The starting design was a 68-residue minibinder modelled against a thioredoxin-dependent peroxiredoxin from Gammaproteobacteria, an enzyme that reduces peroxides.

Target sequence: MSKPTSLSELPDFTLQLTEGETARRSDFLGHRLILYFYPKDNTPGCSTEAQGFRDASAQLAELNTIVIGISRDSLVSHEKFRSKLELPFALACDSDESLCRLFDVMRPKKLYGRSFIGIERSTFLLDERGVVRRSWRKVRVNKHVEEVLTAIRDLDALG

Starting design: QRLSPAQRRIRAQLRLLRYLRRAGFKNFARSYRAFVRRELRAIRRARAAAGEGPDEHDDEFERLLDAQ

Structure prediction before any mutation:
């Protein structure tokens, strides 16, 4: 059985994407990759976060960076969410939580005093070789996209 | 090179579009192409509103989008 994989030893994981696409980690080599995990489609925080990445999409492209958002919502839900917000990036369905477990983003949460297990908003920056160079856990949406852009630009400076 | 900052970003988006097509993500490429075209058209409208004439780079970008 699996223990959480070290982020430095990621397998060639598979993404079930919007638009009927399937991709593997290896398909993105040569590009930087932002994988951001969010709790649920169509909630205010998740909508704000997606819009932030949308509005930064041209800057991210200039930085050779592809964005993929990940939640446990169905592909049908993702298609509606993506269309409503006019997102220029794919969303991945992780309904079996395999990616969530791989990146260790499932956490006990409370809502109105009730406890449950859910996605802790997290973001991972993979470099052109598919190596995680930065991670953000317990993400607060405010200014998060700017922090991500700064981190990517810092990779350019290390050159 | 005489590209504006906005035009440099369009060029980068066109490079990503080419990658998506080459990698076989045809459906994603199609929707991304539409997004980039909207961005380009916004840039062209802003130039027109500022009283600037047509720009040959924008014309070339339109041709590249049409070819995708």

The binder met the target with two helices and the loop between them. On helix 1, R8, R9, A12 and Q13 lay along the target helix that carries A58 to E62, while L16 and Y19 reached target I66. F25, in the loop, rested on target E21, A23 and D27. Helix 2 began with K26 and N27 hydrogen-bonded to target E21, and went on to present F28, Y32 and F35 around target P88. All structures and effects described here came from computational prediction, and none was measured.

The first variant carried R8Y, on helix 1, where the arginine had formed a salt bridge with target E62. With this mutation, the binder likely ranked below the starting design, which remained the working design. The tyrosine only grazed E62. A stiff, neutral ring probably suited this acidic spot less well than a flexible, positively charged chain.

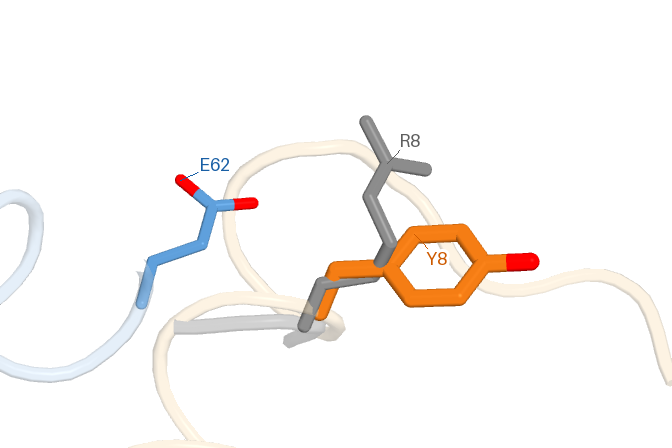
R8Y beside target E62, with the old side chain in gray, the new one in orange and target residues in blue. Throughout, dashed lines are the polar contacts of just the one model drawn; a bond that most other predictions lack is treated as absent in the text.

Y19R changed a helix 1 tyrosine that had packed against target H31 and I66 and hydrogen-bonded to the backbone of target D27. Predicted affinity fell sharply relative to the working design, and the variant could not be placed reliably on the target. Arginine can donate hydrogen bonds, but it may have been a poor substitute for a broad ring lying against the nonpolar I66.

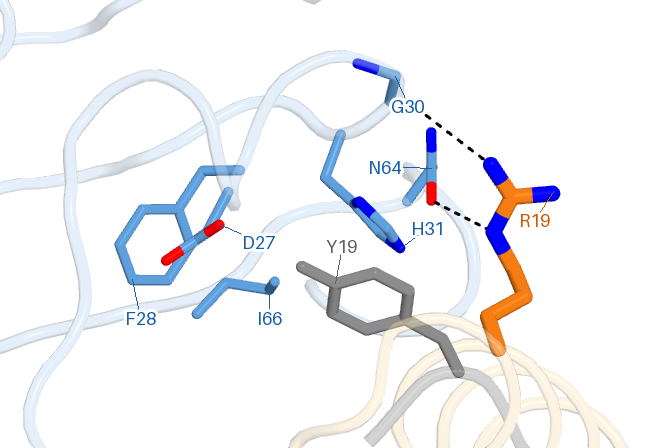
Y19R with target D27, F28, H31, I66 and nearby residues.

A12R lengthened a helix 1 side chain that had sat against target A61 and E62. The computed outcome was a large loss of binding, with no trustworthy bound structure. Although the nearby glutamate might seem to invite a positive charge, the two helices probably came too close here to leave room for arginine.

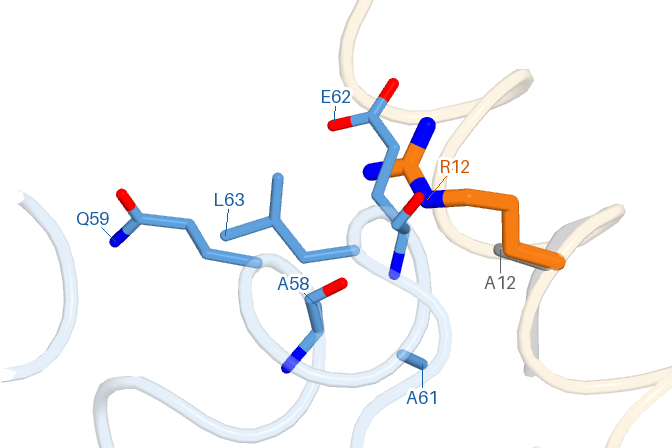
A12R laid onto the earlier design's pose, with target A58, Q59, A61, E62 and L63.

F25K replaced the loop phenylalanine that had rested on target E21, A23 and D27. According to the prediction, this variant bound far worse than the working design. The lysine still touched E21 and A23, and it added a salt bridge to D27 and a hydrogen bond to the backbone of target T22. These polar contacts apparently could not make up for the ring, perhaps because exposed charges gain little by pairing when water already solvates them well.

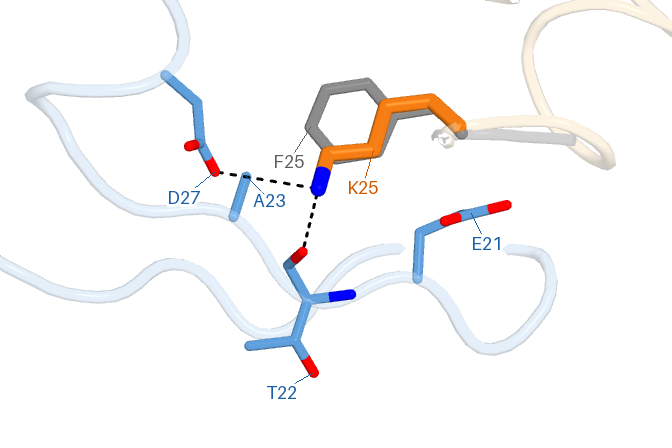
F25K with target E21, T22, A23 and D27.

F25N put a short amide in place of the same ring over target E21, A23 and D27. The binder likely ranked far below the working design, and its position on the target was uncertain. Taken with the lysine result, this suggested that the site needed a broad surface to cover it.

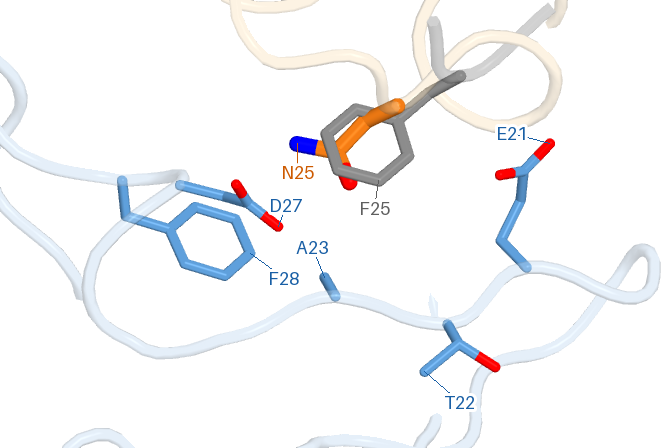
F25N with target E21, T22, A23, D27 and F28.

Y32Q altered a helix 2 tyrosine that had leaned on target P88. Modelled affinity dropped steeply, and no dependable binding pose emerged. Aromatic rings stack well against proline, and glutamine probably could not supply an equivalent face.

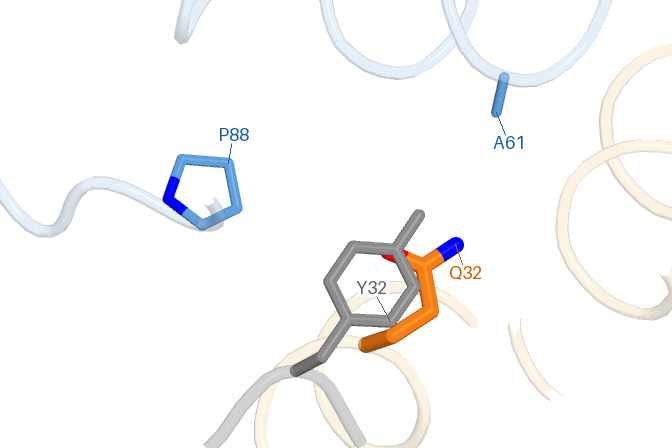
Y32Q with target A61 and P88.

S31R, also on helix 2, replaced a serine that had hydrogen-bonded to target R82. The predicted outcome was a gain in binding, and this variant became the working design. The arginine formed a salt bridge with target E19, hydrogen-bonded to target S83 and packed against E19 and R82. Elsewhere, binder Q13 gained a hydrogen bond to target S57, and binder N27 and F28 made new contacts with target E21, while that phenylalanine left target P88. Reaching E19 and covering more surface seemed to outweigh the cost of bringing a like charge near R82.

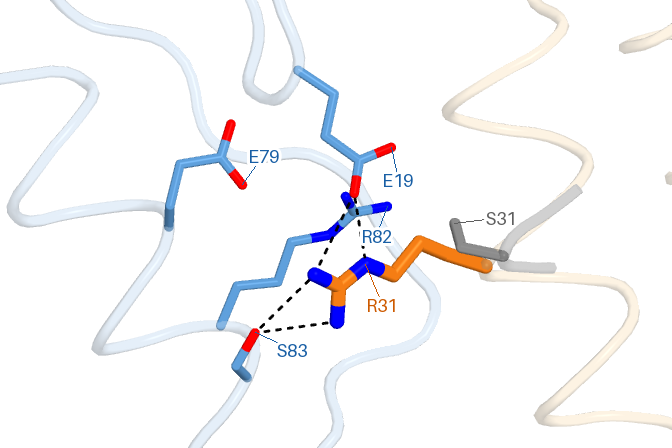
S31R with target E19, E79, R82 and S83.

N27R came near the start of helix 2. The asparagine had packed against target E19 and E21, hydrogen-bonding to the backbone of E19 and, through its own backbone, to E21. In the prediction, the variant bound much more weakly than the working design. The arginine kept both hydrogen bonds but stopped packing on E21 and formed no salt bridge with either glutamate. The binder also lost the links from Q13 to target S57, from F28 to target I66 and from R31 to target S83. The bulkier side chain may therefore have disturbed how the whole binder was seated.

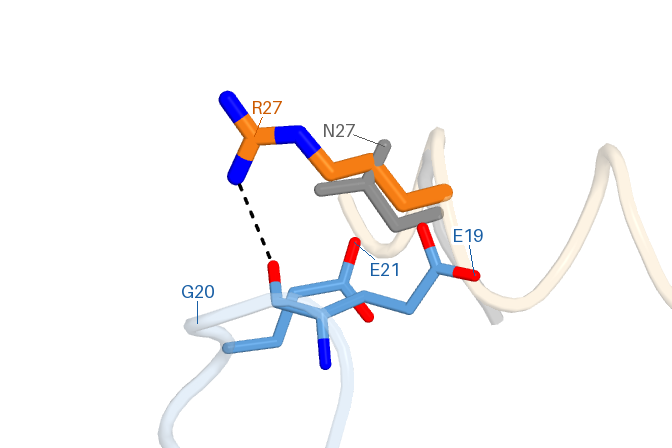
N27R with target E19, G20 and E21.

K26L changed the neighbouring residue, whose contact with the target had been a hydrogen bond from its backbone to E21. The binder likely ranked alongside the working design, and the mutation was not carried forward. Leucine made the same bond, as would be expected of a contact that does not involve the side chain.

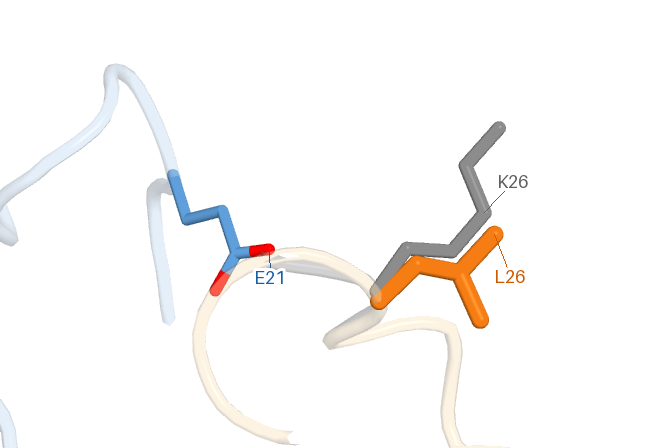
K26L with target E21.

F25Y added a hydroxyl to the loop ring that covered target E21, A23 and D27. Predicted affinity decreased relative to the working design. The tyrosine preserved that packing and added a hydrogen bond to D27, so the contacts did not explain the loss.

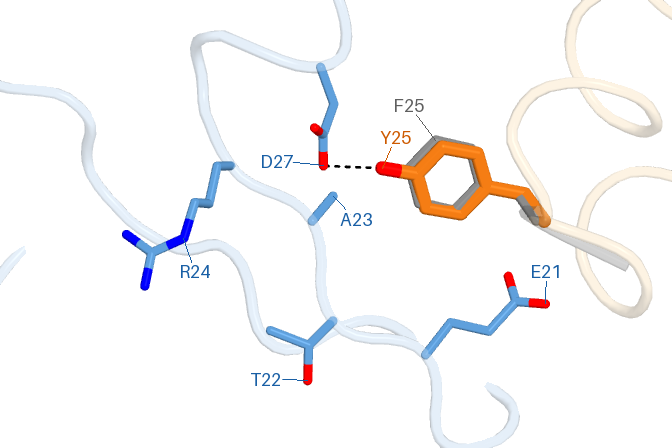
F25Y with target E21, T22, A23, R24 and D27.

N27D swapped amide for carboxylate in the residue that lay against target E19 and E21. The computed result was a severe loss of binding, and the model found no convincing placement. Since aspartate and asparagine are nearly the same size, the likely cause was a negative charge set between two glutamates.

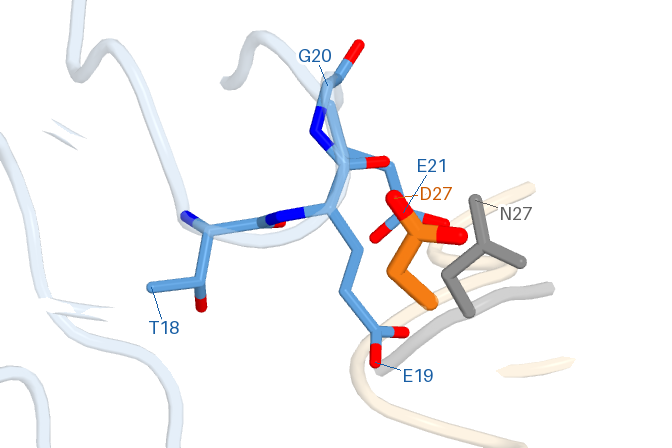
N27D laid onto the earlier design's pose, with target T18, E19, G20 and E21.

F28W enlarged a ring on helix 2. In the working design, this phenylalanine had packed against target I66, I68, F89 and A90, with its backbone hydrogen-bonded to target E21. According to the prediction, the variant bound better, and it became the working design, now carrying both S31R and F28W. The tryptophan kept those contacts, extended to L17 and the target's own F28, and hydrogen-bonded to the backbone of target P88. Binder F25 also came into contact with target F28, while binder N27 stopped packing on target E21 and binder R30 lost a salt bridge to target E19. The indole probably filled this hydrophobic pocket more completely, with its NH finding a backbone partner.

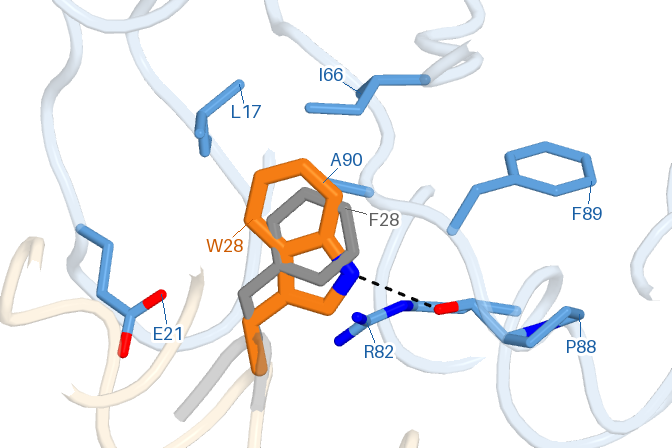
F28W with target L17, E21, I66, R82, P88, F89 and A90.

N27S shortened the asparagine, which at this point packed on target E19, hydrogen-bonded to its backbone and kept the backbone link to target E21. The binder likely ranked level with the working design, so asparagine stayed. Serine also packed on E19 and hydrogen-bonded to it, and the E21 link persisted. Alongside the arginine and aspartate results, this pointed to a preference for a small, uncharged polar residue.

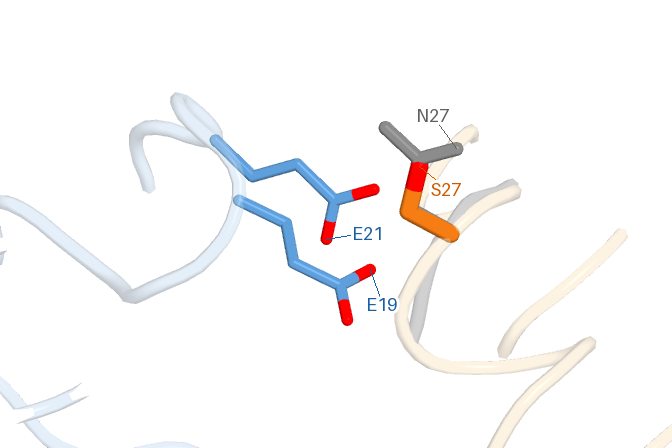
N27S with target E19 and E21.

F25N was tried again with W28 in place, where the loop phenylalanine touched target F28 as well as E21, A23 and D27. Expected affinity fell far below that of the working design, once more without a reliable bound structure. The better-filled pocket next door apparently did not relieve the need for a ring here.

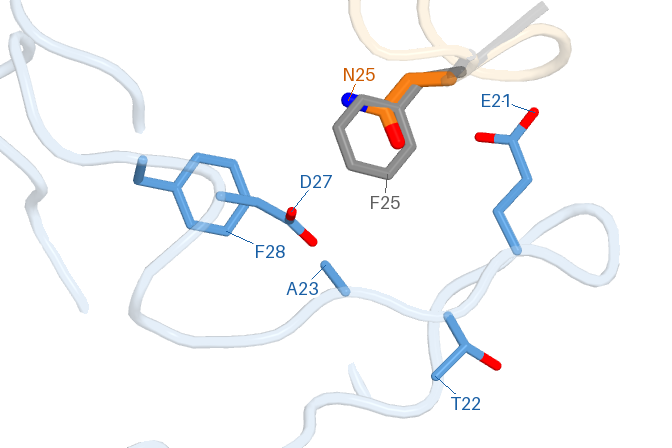
F25N laid onto the earlier design's pose, with target E21, T22, A23, D27 and F28.

R8K exchanged one basic residue for another at the salt bridge to target E62. The predicted outcome was no real change in binding, and arginine was retained. Lysine made only marginal contact with E62, much as tyrosine had, so the direct salt bridge appeared dispensable. Keeping a flexible positive charge nearby may have been enough, although the two mutations were made in different working designs.

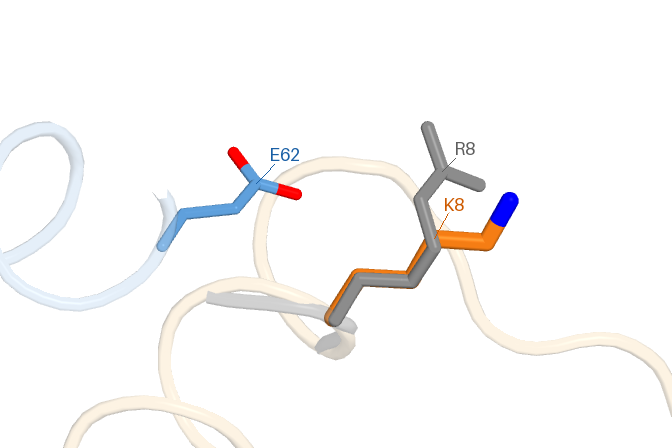
R8K with target E62.

F25Y was also repeated with W28 present, replacing the ring that rested on target E21, A23, D27 and F28. According to the prediction, it bound no differently from the working design, which kept its phenylalanine. The tyrosine packed on E21 and A23 and hydrogen-bonded to D27, but gave up the packing on target D27 and F28. The contacts did not show why it was tolerated here and costly earlier, and in neither case did the added hydrogen bond bring a predicted gain.

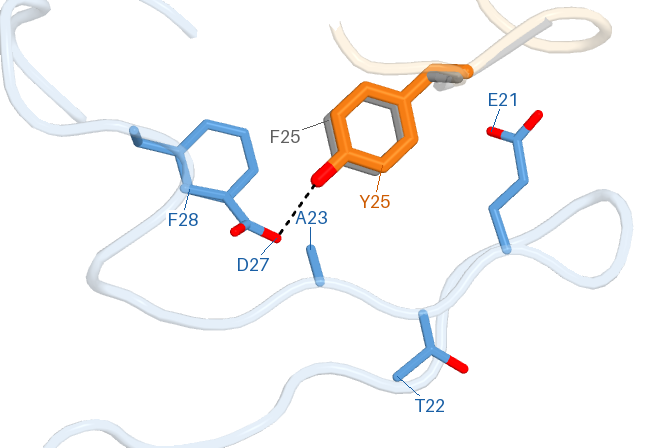
F25Y with target E21, T22, A23, D27 and F28.

The best design overall carried S31R and F28W. It was predicted to bind far better than the starting design, and its interface was modelled with confidence.

Final design: QRLSPAQRRIRAQLRLLRYLRRAGFKNWARRYRAFVRRELRAIRRARAAAGEGPDEHDDEFERLLDAQ

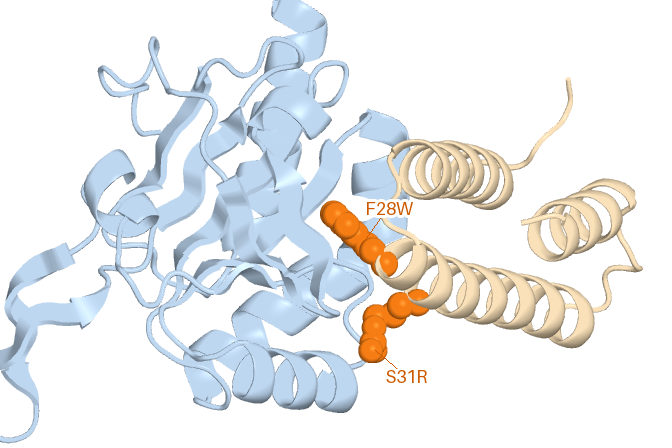
The whole final complex, with the target in pale blue, the binder in pale orange and the side chains that differ from the start as orange spheres.

Taken together, the predictions favored a binder built around aromatic packing. Tryptophan at binder position 28 suited the pocket formed by target L17, F28, I66, I68, F89 and A90. Rings were also favored at 19, against target H31 and I66, at 32, against target P88, and at 25, over target E21, A23 and D27, where phenylalanine was the safer choice. Binder R9, Q13, L16 and F35 also lined the interface but were never varied.

Around those rings, the predictions favored arginine at binder position 31 to reach target E19, arginine or lysine at 8 near target E62, alanine at the close approach of 12, and asparagine or serine at 27. Position 26 bonded through its backbone and accepted leucine as readily as lysine. The changes to avoid were trading an interface ring for a nonaromatic polar side chain, putting a large residue at 12 or 27, placing a negative charge beside target E19 and E21, and assuming that an extra hydrogen bond or salt bridge would by itself improve predicted binding.